Designing a minibinder against a bacterial polymerase beta nucleotidyltransferase domain-containing protein

A protein surface that mixes greasy and charged groups poses a chemical problem: covering the first is favorable, but stripping water from the second is costly. The site considered here, on a bacterial polymerase beta nucleotidyltransferase domain-containing protein, presented such a mixture to a 63-residue minibinder.

The target sequence was: MNPEMTEQQDYSRFIRAWRERISAREKYLSDCRKRAYRQAQKAVSTLQKEYGIKKAFLFGSLLDKNRFTDRSDIDLAVEGLEKAALFEAIGRLSQLGQFHIDILPWEDCKHSLKKEILLNGKLIYENSR

The binder started as: MLEFLKNPKGVKRYIRDFAKRDPKLAEYAYKLFKRGYKRRKKYRRRYPLFYKYLKKYFRRRRR

A model of the two together, with the target as the first chain:
């Protein structure tokens, strides 16, 4: 084997190893997003059953794989949550998994934020009645 | 902002009643709100009186 072929083999092995590390991180973050989404679903189910909410929107970094990390919060905008229950709900729902659940009362959102959530967010619960 | 979060006396009463009703959850919420620079900054900006008095409440409860 000549020196140029050996150098090309070393370069190729380095590229493959580098690609493997990138792929493993992408899988790890994908799994994190799946776990976070499942936690968000449990959280909204609890809000519906125990707090009687009207609507829940998922928004923020969880919806953007380029922004989401294992240190991200789960952002929920919730309509119809009793205001005195807000901090209790944040605490209880964050205990459902590894991610902090941040609840933003829909009634307190400014118009520009509501517009952004309606455009780029995801409605995950609405009371049909 | 929530009406009761704008009044120092109201916030202090809410925190006292919350901590009496469920002291473990109240302490968990305090730890949760202060965990991480980004989260602390967000809640201090969004709920300044609640964050301030919750922190004071648990600092006074040293063992």
């Amino acid at each position: 084997m000549n020196p140029e072929m050996t150098e090309q083999q070393d370069y190729s092995r380095f590229i493959r190893a580098w690609r493997e590390r990138i792929s493993a991180r992408e899988k790890y973050l994908s799994d994190c997003r799946k776990r976070a989404y499942r936690q968000a679903q449990k959280a909204v189910s609890t809000l519906q059953k125990e707090y009687g909410i009207k609507k829940a929107f998922l928004f923020g970094s969880l919806l953007d794989k380029n922004r989401f990390t294992d240190r991200s919060d789960i952002d929920l905008a919730v309509e119809g949550l009793e205001k005195a229950a807000l901090f209790e709900a944040i605490g209880r729902l964050s205990q459902l998994g590894q991610f902090h659940i941040d609840i933003l009362p829909w009634e307190d959102c400014k118009h520009s934020l509501k517009k952004e959530i309606l455009l780029n967010g995801k409605l995950i619960y609405e009371n049909s009645r | 902002m929530l009406e009761f979060l704008k009044n120092p006396k109201g916030v202090k009463r809410y925190i006292r009643d919350f901590a009496k009703r469920d002291p473990k959850l109240a302490e968990y919420a305090y730890k949760l709100f202060k965990r991480g620079y980004k989260r602390r900054k967000k809640y201090r900006r969004r709920y300044p009186l609640f964050y301030k008095y919750l922190k004071k409440y648990f600092r006074r409860r040293r063992r």

All structures and binding effects here were computed, and only experiments could confirm them. Each variant was made from the running best, initially the starting design, which had no reliable placement on the target. Mutations always refer to the binder.

The first variant, F4W+K42F, underperformed the start in silico. It enlarged an aromatic residue in the binder's opening loop and replaced a positive charge in helix 3 with a ring. Neither design settled convincingly on the target, so contacts could not explain the difference.

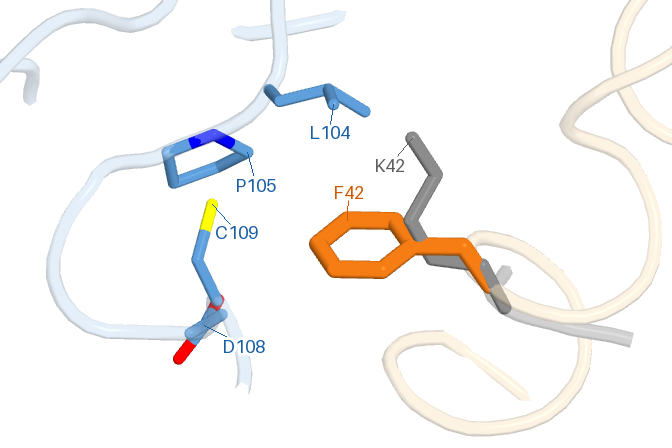
K42F near target L104, P105, D108 and C109, with the old binder laid onto the new pose, the old side chain gray, the new one orange and target residues blue. Here and below, any dashes link polar atoms that lie close in one sampled model; the discussion ignores those that don't recur across predictions.

L2R+K42R was predicted to weaken binding. It added a charge to the opening loop and kept the one in helix 3. Again there was no dependable pose to interpret, and the start remained the running best.

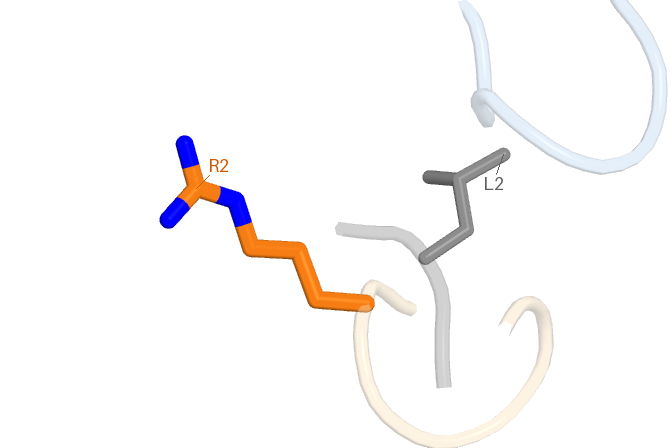
L2R, with the old binder laid onto the new pose and no target residue near enough to draw.

L25M+A29I, both in helix 2, brought a large predicted gain. The binder now took up a defined position, with its M25 against target G91 and R92 and its I29 against target F87. Flexible methionine may have suited the shallow surface at the glycine, while isoleucine offered the ring more hydrocarbon than alanine could. Their contributions could not be separated, and both were carried forward.

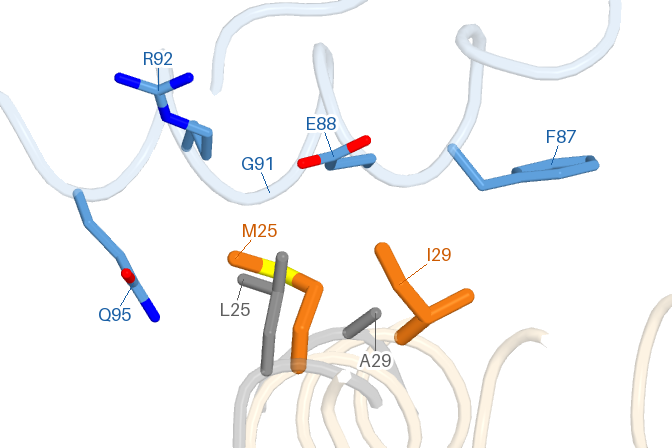
L25M+A29I beside target F87, E88, G91, R92 and Q95.

With L2R+D22N, the modelled interaction got much weaker. Binder L2 had rested on target K83 and L86, whereas D22, in a binder loop, had no lasting partner. The variant could no longer be placed reliably. An arginine facing a lysine and a leucine was a plausible cause, although D22N may have contributed.

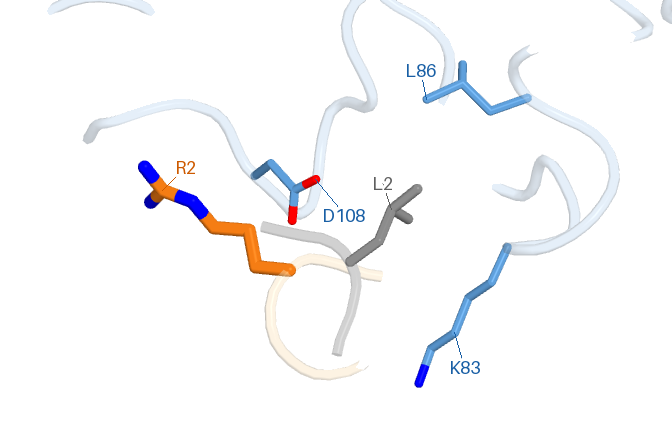
L2R with target K83, L86 and D108.

Y28Q+F50D was predicted to diminish binding sharply. Binder Y28 in helix 2 had covered target G91 and Q95, and binder F50 in helix 3 had leaned on target F87. Exchanging both rings for polar groups probably removed useful buried surface, and the pose became uncertain.

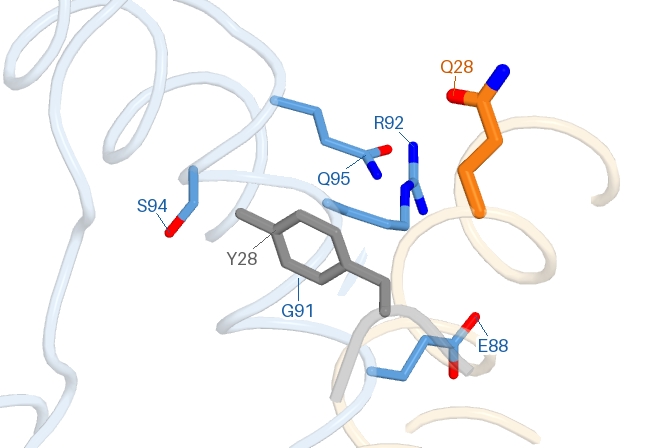
Y28Q near target G91, S94 and Q95, with the variant laid onto the earlier pose.

M25K+K42H gave a large predicted loss, again without a trustworthy pose. Binder M25 had lain against target G91 and R92, and binder K42 had formed salt bridges with target D73 and D102. The pair seemed to misplace charge twice, adding a cation beside an arginine and leaving a mostly neutral histidine to face the aspartates.

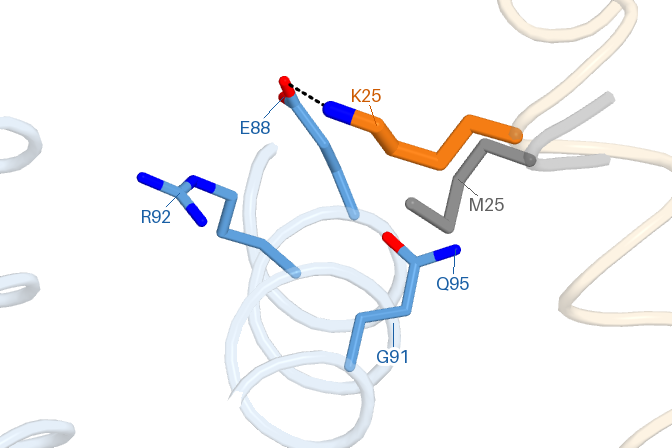
M25K with target E88, G91, R92 and Q95.

A26L+L32V, in helix 2, outperformed the running best in silico. Binder position 26 had no persistent target contact before or after, and V32 met target H100 just as leucine had. Elsewhere, binder Y47 gained contact with target L86. A small adjustment in how the helices sat may have helped, but the contacts did not settle the cause. Both mutations were kept.

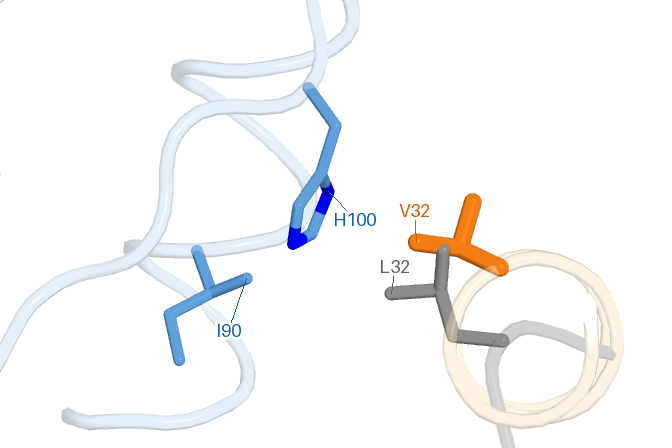
L32V beside target I90 and H100.

Y14W+F18W+M25L+R46K was predicted to weaken binding greatly. In binder helix 1, Y14 had hydrogen-bonded to the backbone of target A84 and touched F87, while F18 had met target F87 and E88. Binder M25 had covered target G91 and R92, and R46 in helix 3 had paired with target D102 and lain against L104. Each mutation preserved its chemical class, yet no clear pose survived, suggesting that shape mattered at one or more of these positions.

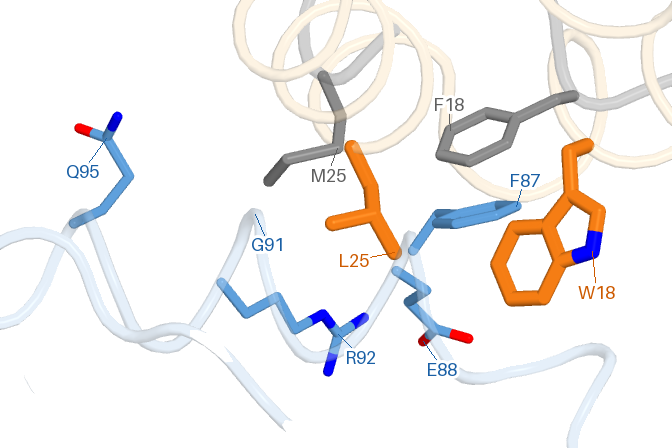
M25L+F18W with target F87, E88, G91, R92 and Q95.

F33M+Y47F underperformed by a wide margin in silico. Binder F33 in helix 2 had contacted target F87, but methionine found no steady partner. In helix 3, F47 still reached target L86 and F87 without the hydroxyl. Farther away, binder Y28 lost target Q95, binder R39 lost target H100, and binder K42 lost its bridge to target D73. The disturbance apparently spread across the interface.

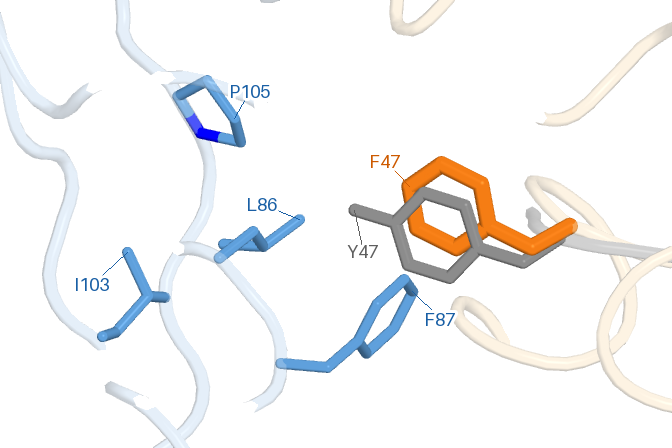
Y47F among target L86, F87, I103 and P105.

For V32T+K42N, the prediction was a large loss. Binder position 32 shifted from target H100 to I90, and neutral N42 only grazed target D102, where lysine had bridged both D73 and D102. Binder Y43 traded hydrogen bonds with target H100 and D102 for bonds to the backbone of I101 and I103, and binder F18 left target F87. The new contacts probably could not make up for the missing charge pairs.

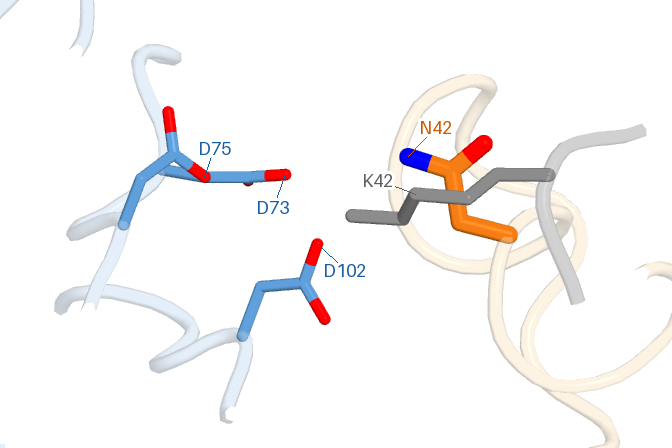
K42N facing target D73, D75 and D102.

M1Y+L2R+F18L+K56E was predicted to diminish binding. Where binder M1 had touched target K83, tyrosine also reached L86, P105 and D108 and hydrogen-bonded to the backbone of L81 and E82. However, binder position 2 gave up target K83 for a glancing contact with D108, binder L18 lost target F87 and only brushed E88, and binder F4 left target A84. Position 56 in helix 3 stayed out of the interface. Richer contacts at one residue did not ensure a better design.

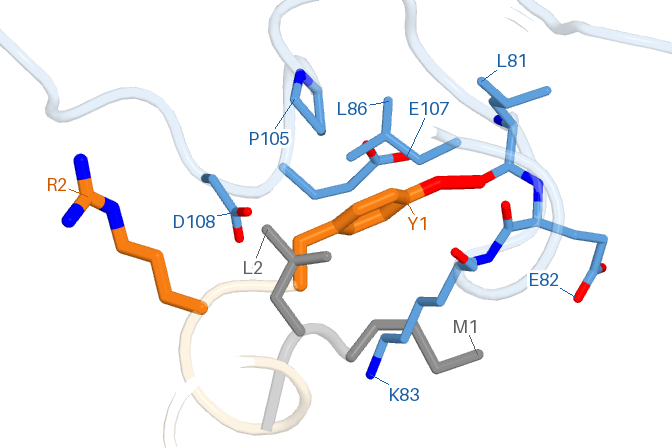
M1Y+L2R near target L81, E82, K83 and D108, with the old binder laid onto the new pose.

F18L+Y28D made the modelled interaction far weaker. Binder L18 kept target E88 but not F87, and D28 scarcely reached target G91, S94 and Q95, which tyrosine had covered. Among other shifts, binder R39 lost target D73 and H100, while binder R40 came up against D73. A short carboxylate was probably a poor cover for this stretch of helix, and losing the ring at 18 may have added to the cost.

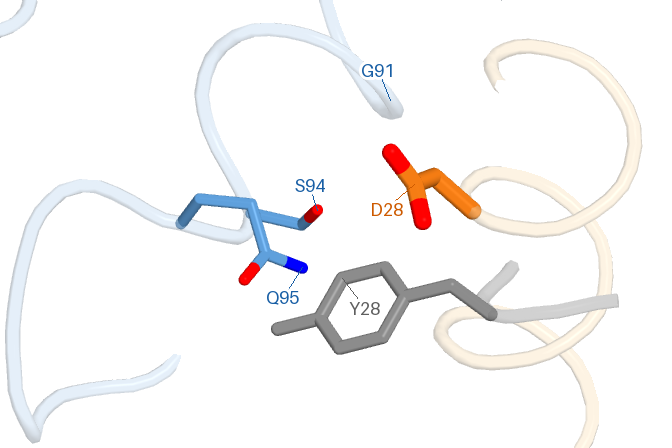
Y28D opposite target G91, S94 and Q95.

F18T+Y43I+Y47N+F50R produced a steep predicted loss. Binder F18, Y47 and F50 had all touched target F87, while Y43 in helix 3 had hydrogen-bonded to target H100 and D102. The variant had no credible pose, as might be expected after dismantling much of the aromatic enclosure around F87 along with a polar anchor.

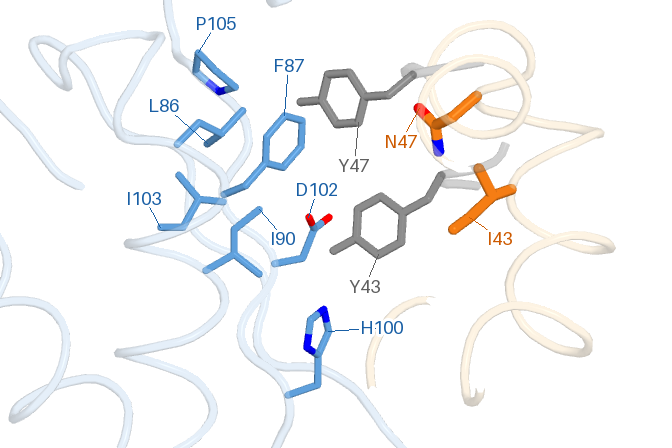
Y43I+Y47N near target L86, F87, H100 and D102, with the variant laid onto the earlier pose.

M1D+L2D+V32S+F33D greatly underperformed in silico and left the placement unresolved. Binder M1 and L2 had rested on target K83, V32 on target H100, and F33 on target F87. Aspartates near a lysine might look attractive, but any such benefit was apparently outweighed by the loss of nonpolar side chains, which may also have supported the binder's fold.

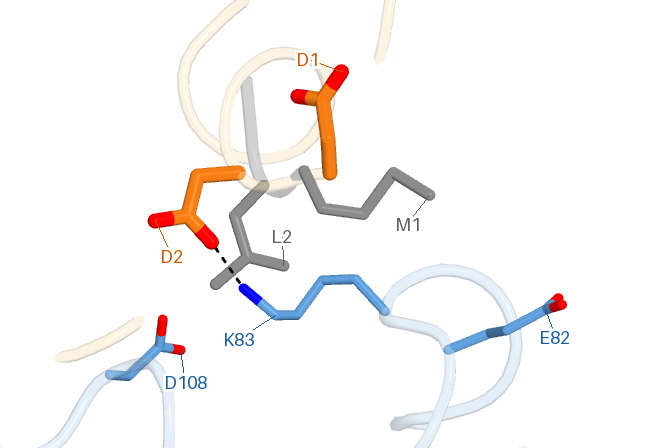
M1D+L2D with target E82, K83 and D108.

Y43W+F50Q was predicted to weaken binding severely, and no reliable pose emerged. Tryptophan lacks tyrosine's hydroxyl and may have been unable to reproduce the hydrogen bonds to target H100 and D102. Glutamine, meanwhile, took a ring away from target F87. Either change could have been responsible.

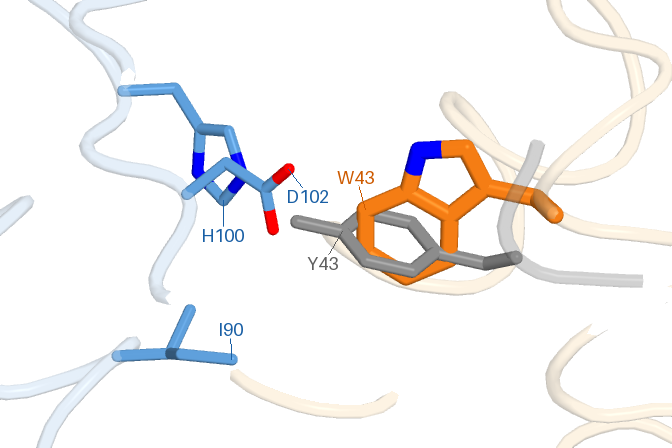
Y43W near target I90, H100 and D102, with the variant laid onto the earlier pose.

F4S+Y28L+G36N+K42R was predicted to strengthen binding. Binder R42 bridged target D75 and D102, where lysine had bridged D73 and D102. Binder R40 took over the bridge to target D73 from R39 and hydrogen-bonded to target H100, which the new N36 in helix 2 lightly touched. Binder L28 retained target G91 and Q95, though not S94, and as position 4 let go of target A84, binder L2 picked it up. Binder F18 lost target F87, and binder V32 lost target H100.

Broader pairing with the aspartates was a plausible source of the gain, but no mutation was isolated. K42R had also appeared in an earlier predicted loss, alongside L2R and before a pose was established, so its value may have depended on context. All four mutations entered the running best.

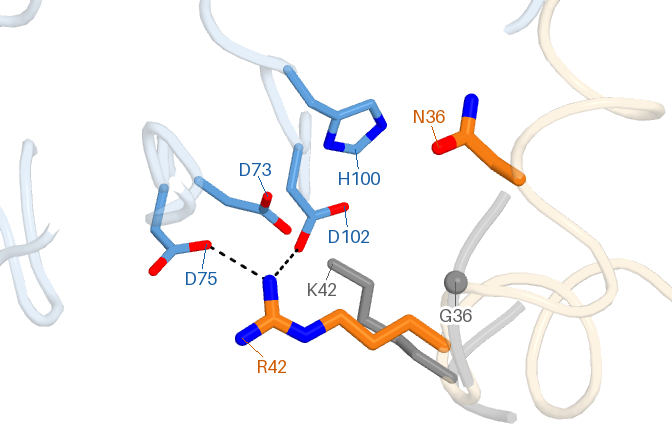
K42R+G36N with target D73, D75, H100 and D102.

With F18N+F33Y, the modelled interaction became much weaker and the pose indeterminate. Binder F18 had lain against target E88, and binder F33 against target F87 and I90. Asparagine offered less surface, and tyrosine may have pushed a hydroxyl into a nonpolar space with no partner for it.

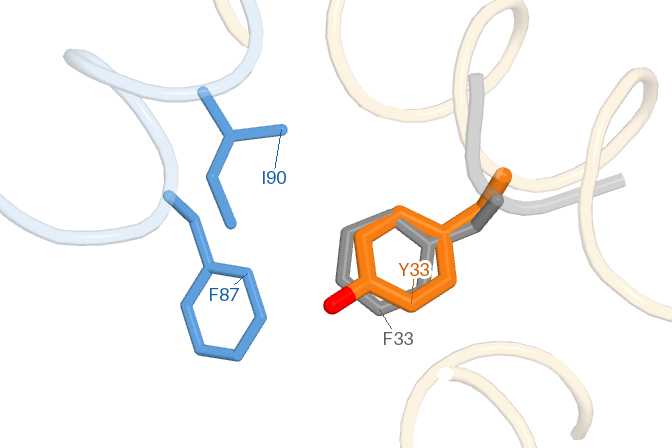
F33Y beside target F87 and I90.

The best design overall therefore carried F4S+L25M+A26L+Y28L+A29I+L32V+G36N+K42R. It far outperformed the start in silico and had a confidently predicted interface.

Its sequence was: MLESLKNPKGVKRYIRDFAKRDPKMLELIYKVFKRNYKRRKRYRRRYPLFYKYLKKYFRRRRR

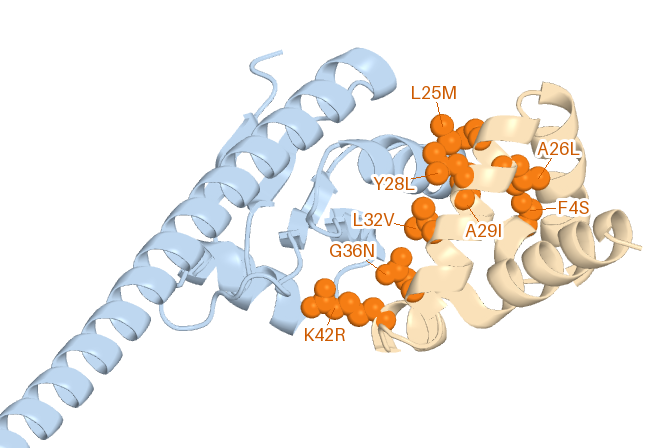
The whole final complex, with the target pale blue, the binder pale orange and side chains that differ from the start as orange spheres.

Taken together, the predictions favored a nonpolar enclosure for target F87, built from binder L5, Y14, I29, F33, Y47 and F50, with Y14 also bonding to the backbone of target A84. Along the same target helix, they favored binder F18 and R21 against target E88, methionine at 25 over target G91 and R92, and leucine or tyrosine at 28 over target G91 and Q95. At the acidic patch of target D73, D75 and D102, they favored long positive side chains, supplied by binder R40, R42 and R46, with binder Y43 hydrogen-bonding to target H100.

The predictions disfavored variants that put charge at binder positions 2, 25 or 28, removed it from 42, or replaced the aromatic residues at 18, 33, 43, 47 or 50, sometimes even with close relatives. Because mutations always came in groups, these preferences remained inferences. The favored pattern was closely fitted nonpolar side chains over the target helix, with positive charge directed at the neighboring acids.